# Nanobody variants against an excisionase family DNA-binding protein

The target is an excisionase family DNA-binding protein from Streptomyces; the sequence used may be a single domain of it. The binder is a nanobody, a single antibody domain that usually meets its target through three loops, CDR1, CDR2 and CDR3. Binder residues are numbered sequentially along the chain shown, not by an antibody scheme.

Target sequence: MTDPTPELWTRDDIATHLGIAPGSVRRWISRHQVPRVDFVEVAGRPMARYRAADVRTAAASAPGRGARTDRPRA

Starting design: QVQLVESGGGLVQAGGSLRLSCAASGSAFSDGTGGWYRQAPGKQRELVATIFFEDETYYADSVKGRFTISRDNAKNTVYLQMNSLKPEDTAVYYCRHFIDYDDDYHQYWGQGTQVTVSS

Predicted starting complex, target first:
Amino acid sequence: MTDPTPELWTRDDIATHLGIAPGSVRRWISRHQVPRVDFVEVAGRPMARYRAADVRTAAASAPGRGARTDRPRA
Amino acid sequence: QVQLVESGGGLVQAGGSLRLSCAASGSAFSDGTGGWYRQAPGKQRELVATIFFEDETYYADSVKGRFTISRDNAKNTVYLQMNSLKPEDTAVYYCRHFIDYDDDYHQYWGQGTQVTVSS
């Protein structure tokens, strides 16, 4: 029996999944309140890692959906 | 242009404390990411601590609990408080600043300040 190991994404993985610039990832993460799992050192810099499932869940709740409903109700 | 000026290094006995300062001009630490690195003779430069624009911090395991990185936005200065110093902490300490954390073209280094911890 083998328990699944959570898939962890770094900045570049997240940028690729979302189709955004890597420099936008930390602001996106902050806006969507995605919890950090840990840090790893990449090229002499601490790069945060996140659960891929949490990123996918946050992306499915993208804020633009509500903002594009601009028709007044009454 | 960005200039980083480190200060606060020196000679201290083991168990002592020092506070390093890194004053920036040309860019604000509050908008970017600041960091401290160190290089001992014959060793590779290593990350010590980082403070991000949202004030999240990161420490190398070797200094966690002993060193504290902080920022004073009014003085545009990043600090490294080093307590319980050990001879293994002897190195040249460098300040680093990223205007945009993912953009290697907009990163800067200070000149380095020597920290020597005697046994």

The starting design is not placed reliably on the target by the model, so its individual contacts cannot be described. Every structure and every binding outcome on this page is a computational prediction; nothing has been measured in an experiment.

Each variant below is made from the running best, meaning the best predicted design so far, and is compared with it.

## E56D and F98Y

This variant shortens an acidic side chain in CDR2 (E56D) and adds a hydroxyl to an aromatic one in CDR3 (F98Y). It is a better predicted binder than the starting design and becomes the running best. The model now settles on a pose. In it, the binder's D56 forms salt bridges with R26 and R36 of the target, and Y98 lies against the target's R45. An acid between two arginines is a natural charge match, which may contribute, but the old contacts are unknown and the two substitutions are not separated.

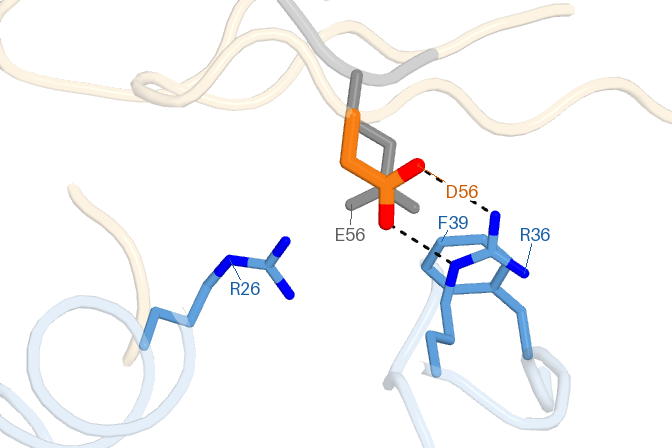
Close-up of E56D, with the old side chain in gray, the new one in orange and target residues R26, R36 and F39 in blue. Only one of the repeated predictions is pictured each time, with dashes for its possible hydrogen bonds; the text goes by what most predictions agree on, which may be fewer bonds.

## Y58N and R96H

Here a CDR2 tyrosine becomes asparagine (Y58N) and a CDR3 arginine becomes histidine (R96H). The result is a much poorer predicted binder, and the running best stands. In the running best, Y58 rests on the target's F39 and P46. The side chain of R96 hydrogen-bonds to the backbone of G44 and lies along R45, despite their like charges. The variant has no reliable pose, so neither new residue can be assigned a contact. Asparagine is smaller and more polar than tyrosine, and so probably a weaker partner for F39 and P46, but R96H may share the blame.

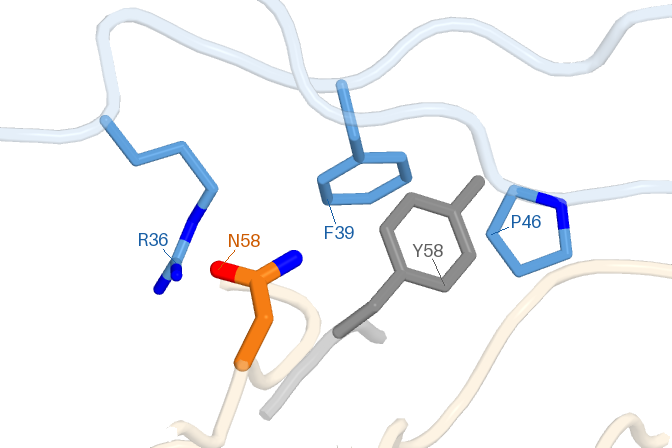
Close-up of Y58N beside target residues R36, F39 and P46.

## E54D and Y58N

Y58N returns, this time with E54D, which shortens another CDR2 acid while keeping its charge. This variant too is a much poorer predicted binder, so neither substitution is kept. E54 starts out in a salt bridge with the target's R26 and also packs against it, while Y58 covers F39 and P46. Once both are changed, the pose can no longer be trusted. Since aspartate keeps the negative charge, the lost aromatic ring at 58 looks the likelier cause, though the pair does not prove it.

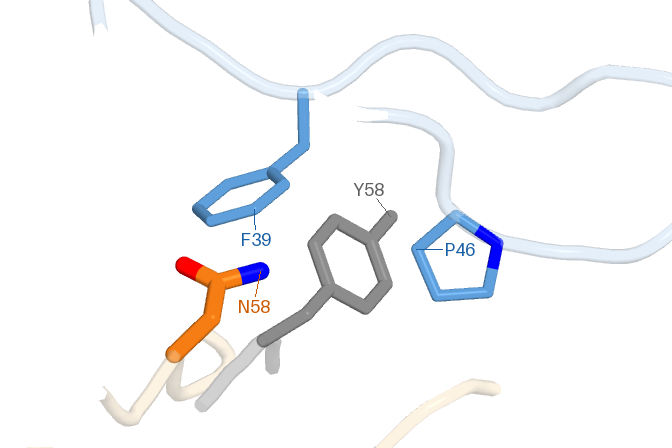
Close-up of Y58N beside target residues F39 and P46.

## Y98F and Y101E

Both substitutions fall in CDR3: Y98F removes a hydroxyl, and Y101E replaces an aromatic ring with an acid. Together they make a poorer predicted binder, and the running best is unchanged. Before the change, Y98 packs on the target's R45 and Y101 on G23. Afterwards the model gives no dependable placement for either. Packing alone does not show why a hydroxyl at 98 should matter, and the effect of each substitution remains open.

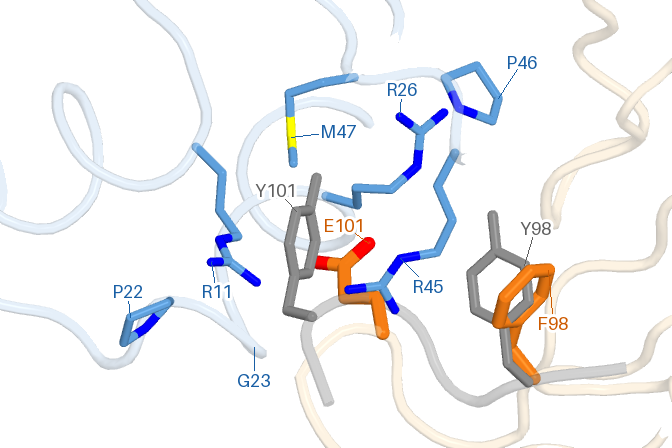
Close-up of Y98F and Y101E, laid onto the earlier design's pose, with target residues including R11, G23, R26 and R45.

## F52L and D100Q

F52L swaps a CDR2 aromatic for a smaller aliphatic side chain, and D100Q neutralizes a CDR3 acid. The variant is a much poorer predicted binder and is set aside. F52 sits across the target's R26, F39 and P46, while D100 forms a salt bridge with R26 and packs on it. No new contacts can be read with confidence. Leucine offers no aromatic ring and glutamine no charge, so either loss could plausibly hurt.

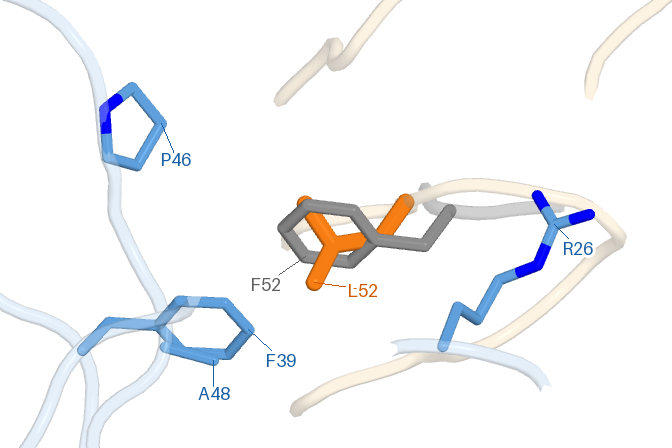
Close-up of F52L beside target residues R26, F39, P46 and A48.

## E54K and Y98M

In this variant a CDR2 acid becomes a base (E54K) and the CDR3 tyrosine becomes methionine (Y98M). It ranks as a much poorer predicted binder, leaving the running best in place. E54 had been paired with the target's R26, and Y98 had been packed on R45. The model loses its hold on the complex. Lysine at 54 would put positive charge near an arginine, which probably repels, though Y98M may also contribute.

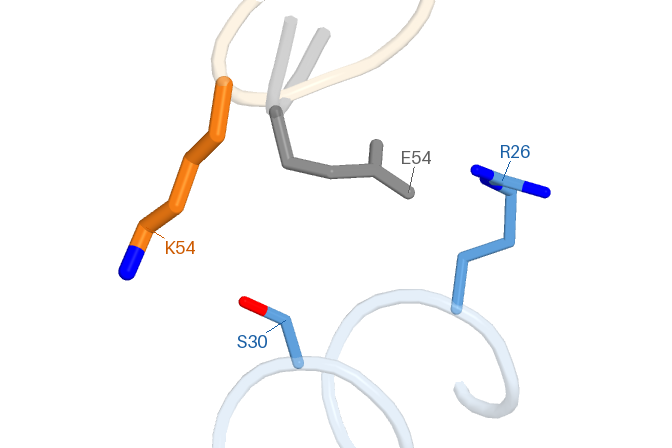
Close-up of E54K, laid onto the earlier design's pose, beside target residues R26 and S30.

## Y98F

Y98F now stands alone, so the outcome belongs to this one substitution. Losing the hydroxyl gives a much poorer predicted binder, and tyrosine stays. Y98 packs on the target's R45 in the running best; with phenylalanine, the pose becomes unreliable. The two side chains differ only in that polar group, so it evidently matters to the prediction. The listed contact, which is packing, does not explain how.

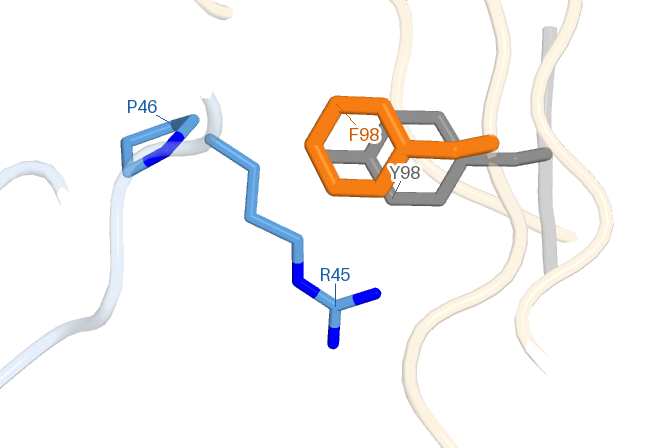
Close-up of Y98F beside target residues R45 and P46.

## F53Y and Y101V

F53Y adds a hydroxyl to a CDR2 aromatic, while Y101V trims a CDR3 aromatic to a small aliphatic side chain. This is a much poorer predicted binder, and neither substitution is carried forward. F53 packs on the target's R26 and R27, and Y101 on G23, before the change; no trustworthy contacts replace them. Valine is much smaller than tyrosine and may cover G23 less well, but the share owed to F53Y cannot be told.

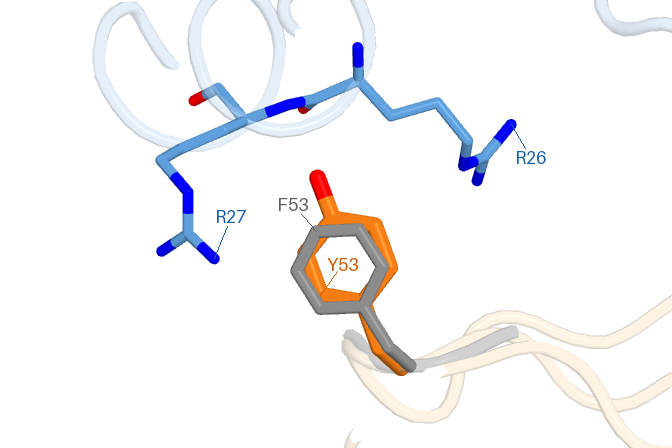
Close-up of F53Y, laid onto the earlier design's pose, beside target residues R26 and R27.

## F52N

F52N puts a small polar side chain where a CDR2 phenylalanine was, with nothing else altered. Predicted binding becomes much poorer, so F52 remains. Phenylalanine here packs on the target's R26, F39 and P46, and the asparagine variant has no settled pose. The likely reason is the loss of a large nonpolar surface against F39 and P46.

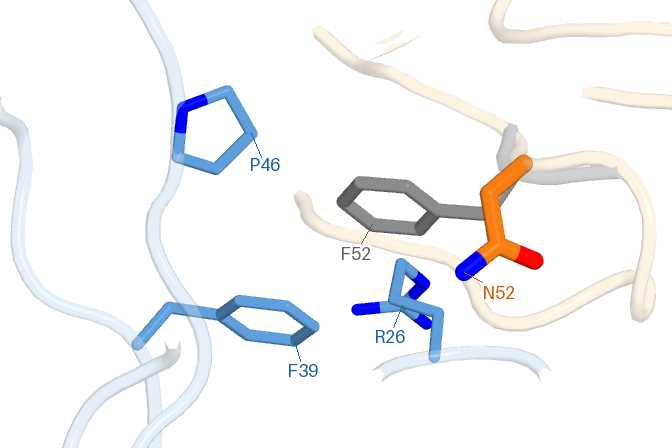
Close-up of F52N, laid onto the earlier design's pose, beside target residues R26, F39 and P46.

## F53Y and D56P

F53Y appears again, now beside D56P, which removes a CDR2 acid. The pair is a much poorer predicted binder, and the running best holds. F53 had packed on the target's R26 and R27, and D56 had bridged R26 and R36. Neither set of contacts can be confirmed in the variant. Proline has no charge to offer two arginines, a plausible cause, although F53Y is present as well.

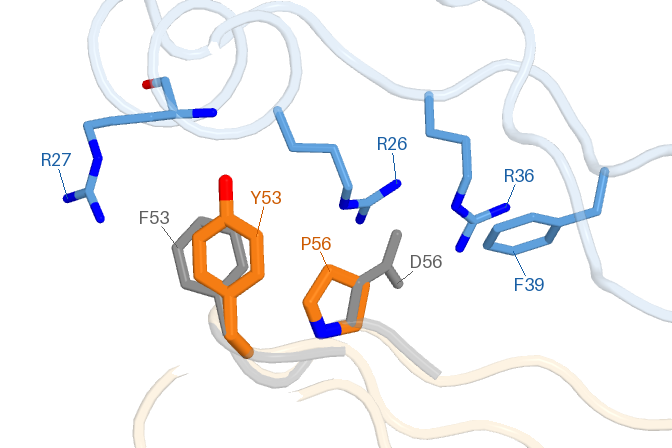
Close-up of F53Y and D56P, laid onto the earlier design's pose, beside target residues R26, R27, R36 and F39.

## T57I

A CDR2 threonine becomes the more nonpolar isoleucine. With T57I the design is a better predicted binder, and the substitution joins the running best. Yet residue 57 only grazes the target's R36 and F39, both before and after. The contacts therefore do not account for the gain.

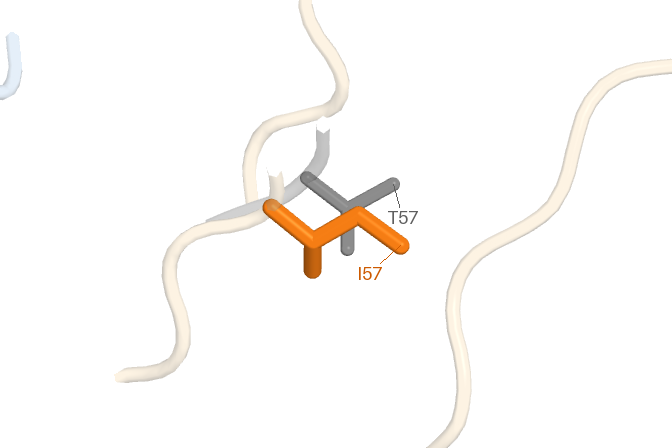
Close-up of T57I, with no target residue close enough to be drawn.

## E54D and Y101E

Two substitutions seen earlier in other pairings meet here: E54D in CDR2 and Y101E in CDR3. Together they give a much better predicted binder, which becomes the running best. D54 keeps the salt bridge with the target's R26 and the packing on S30. Y101, which merely brushes R11 in the pose just before this change, gives way to E101, whose backbone hydrogen-bonds to R45. The backbone of D31 in CDR1 also gains a hydrogen bond to R27. An added acid should suit a surface this rich in arginine, but the pair leaves the credit undivided.

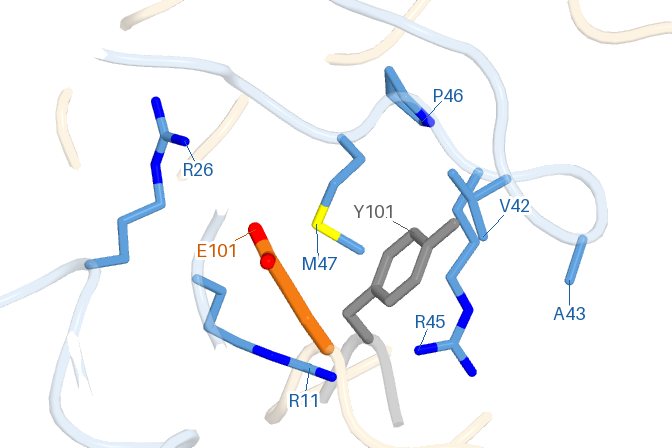
Close-up of Y101E, with target residues including R11, R26, R45 and P46.

## Y58K

Y58K is tested on its own and trades an aromatic ring for a flexible, positively charged chain. It makes a much poorer predicted binder, so the tyrosine is retained. Y58 packs on the target's F39 and P46, and no secure pose survives its replacement. Lysine lacks the ring and brings positive charge to an arginine-rich surface, and both probably count against it.

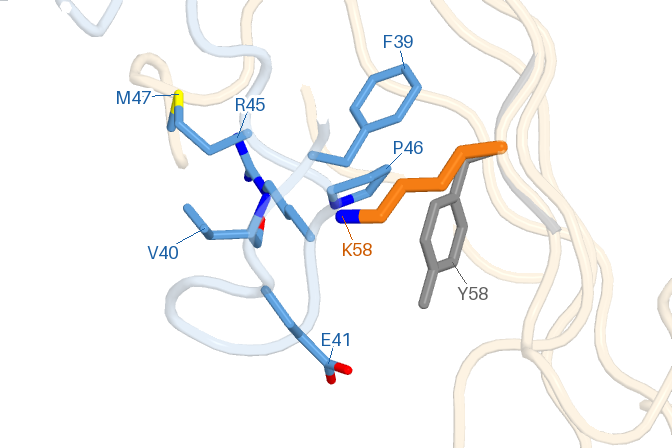
Close-up of Y58K, laid onto the earlier design's pose, with target residues including F39, E41, R45 and P46.

## A28T and I57T

I57T restores the original threonine in CDR2, and A28T makes a small CDR1 side chain polar. The outcome is a poorer predicted binder, and the running best keeps A28 and I57. Residue 28 has no lasting contact with the target in either version, and residue 57 stays at the fringe of R36 and F39. Nothing in these contacts explains the drop.

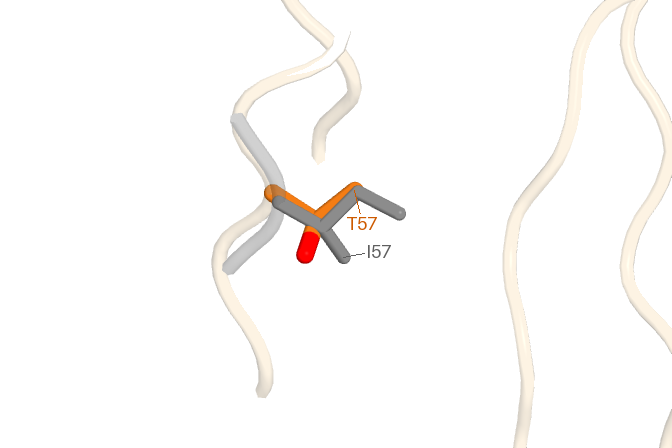
Close-up of I57T, with no target residue close enough to be drawn.

## D54V and E101I

Two acids become nonpolar, one in CDR2 (D54V) and one in CDR3 (E101I). This variant is a much poorer predicted binder, and both acids stay. D54 had held a salt bridge with the target's R26 and packed on S30, while the backbone of E101 had hydrogen-bonded to R45. The new pose is too uncertain to interpret. Removing two negative charges near arginines is a reasonable explanation, without showing which loss weighs more.

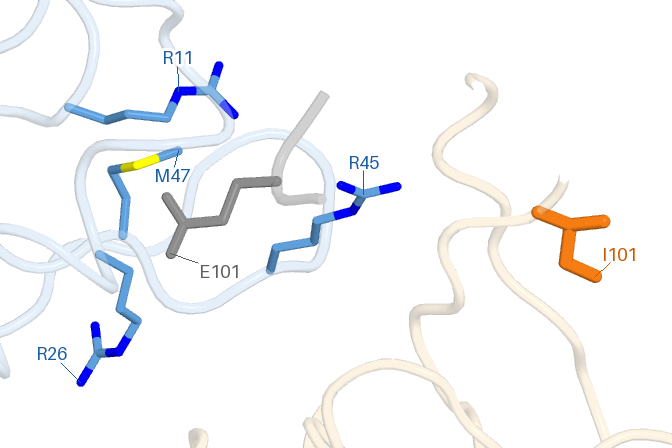
Close-up of E101I, laid onto the earlier design's pose, beside target residues R11, R26, R45 and M47.

## D56N and E101D

D56N removes a charge in CDR2 while keeping nearly the same size; E101D shortens a CDR3 acid but keeps its charge. The pair proves a much poorer predicted binder and goes no further. D56 had bridged the target's R26 and R36 and packed on R36 and F39, and the backbone of E101 had bonded to R45. With both altered, the model is unsure of the pose. The lost charge at 56 is the easier change to connect with the outcome, but E101D cannot be cleared.

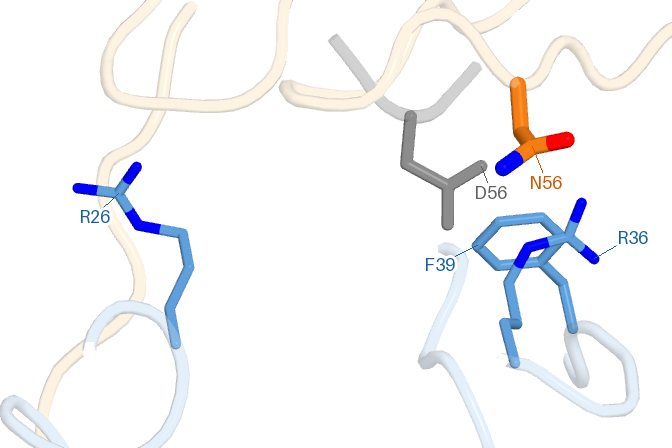
Close-up of D56N beside target residues R26, R36 and F39.

## I57T and D103P

Threonine comes back at 57 once more, now with D103P, which takes an acid out of CDR3. The combination is a better predicted binder and becomes the running best. The two changed residues explain little themselves: T57 still only skims the target's R36 and F39, and P103 loses a marginal contact with R45. The rest of CDR3 shifts more. D100 gains a salt bridge with R11 as D102 loses its own, and E101 exchanges its backbone bond to R45 for a salt bridge with R27. That new charge pairing may help, though neither substitution can be credited alone.

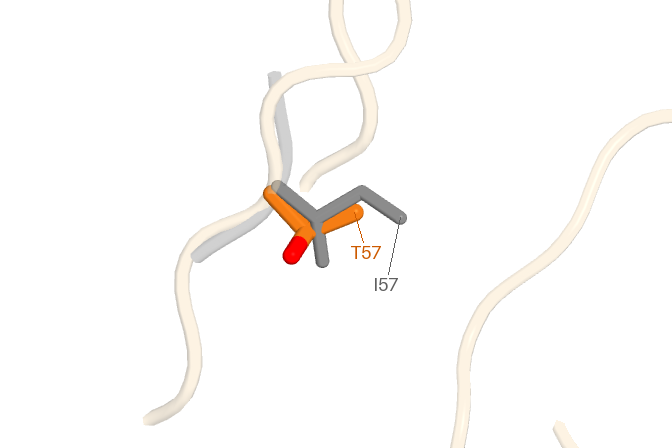
Close-up of I57T, with no target residue close enough to be drawn.

## F53V and Y58N

Both substitutions remove aromatic rings from CDR2. The variant is a much poorer predicted binder, and F53 and Y58 remain. F53 had packed on the target's R26, R27 and S30, and Y58 on F39 and P46; the altered loop cannot be placed with any assurance. Losing two broad side chains probably strips away much of the packing, with the shares unresolved.

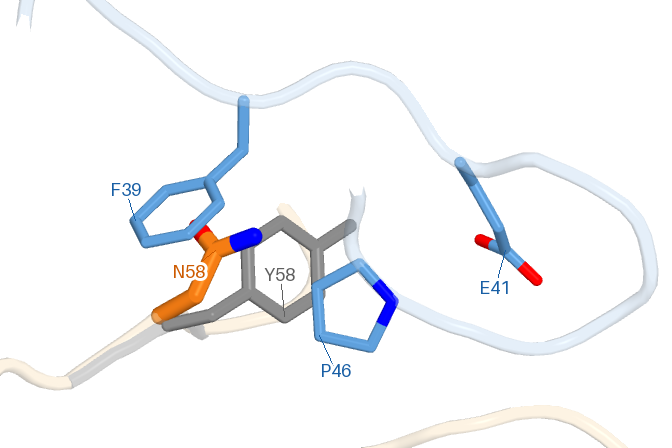
Close-up of Y58N, laid onto the earlier design's pose, beside target residues F39, E41 and P46.

## The final design

The best predicted design is the variant that combined I57T and D103P. Relative to the start it carries E54D, E56D, F98Y, Y101E and D103P, with residue 57 back to its original threonine. It is a much better predicted binder than the starting design, and its pose is predicted with confidence.

Final design: QVQLVESGGGLVQAGGSLRLSCAASGSAFSDGTGGWYRQAPGKQRELVATIFFDDDTYYADSVKGRFTISRDNAKNTVYLQMNSLKPEDTAVYYCRHYIDEDPDYHQYWGQGTQVTVSS

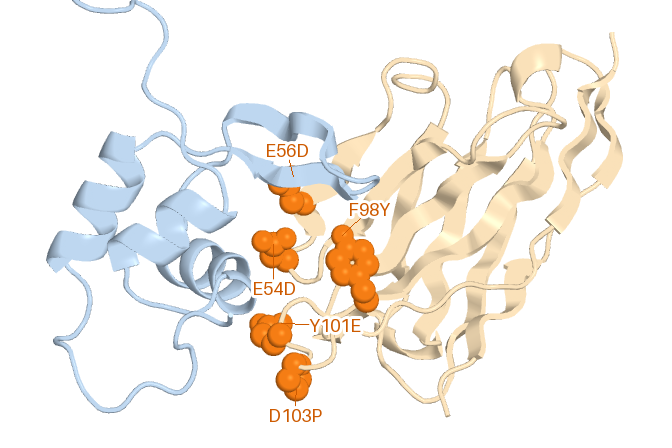
The whole final complex, with the target in pale blue, the binder in pale orange and the side chains that differ from the start shown as orange spheres.

## What this target wants from a binder

The predictions favor a binder that brings aromatic rings and negative charge to a surface lined with arginines.

The rings belong in CDR2. F52 and Y58 cover the target's F39 and P46, and single substitutions at each, F52N and Y58K, are heavily penalized. F53 packs on R26, R27 and S30. Both tyrosine and valine fail there, but only in pairs, so the preference for phenylalanine is likely rather than shown.

The acids sit in CDR2 and CDR3. Aspartate at 54 and 56 pairs with R26, and D56 also reaches R36. In the final pose D100 pairs with R11 and E101 with R27. Every variant that removes a charge at 54, 56 or 100 does much worse, though always alongside another substitution. At 101, glutamate features in the largest gain, while valine, isoleucine and even aspartate appear only in losing pairs.

Y98 should stay tyrosine: losing its hydroxyl alone is costly, for reasons the contacts do not reveal. R96 is best left in place, since its side chain bonds to the backbone of G44, although its one replacement was tested in a pair. The framework residues Y37 and L47, along with T50 in CDR2, also touch the target but were never varied.

Residue 57 is more tolerant. Isoleucine helps in one background, yet threonine is present in the best design. Proline at 103 is promising but never isolated.

What the predictions advise against is lysine at 54 or 58, small polar side chains at 52 or 58, and neutral replacements for the acids that face the target's arginines.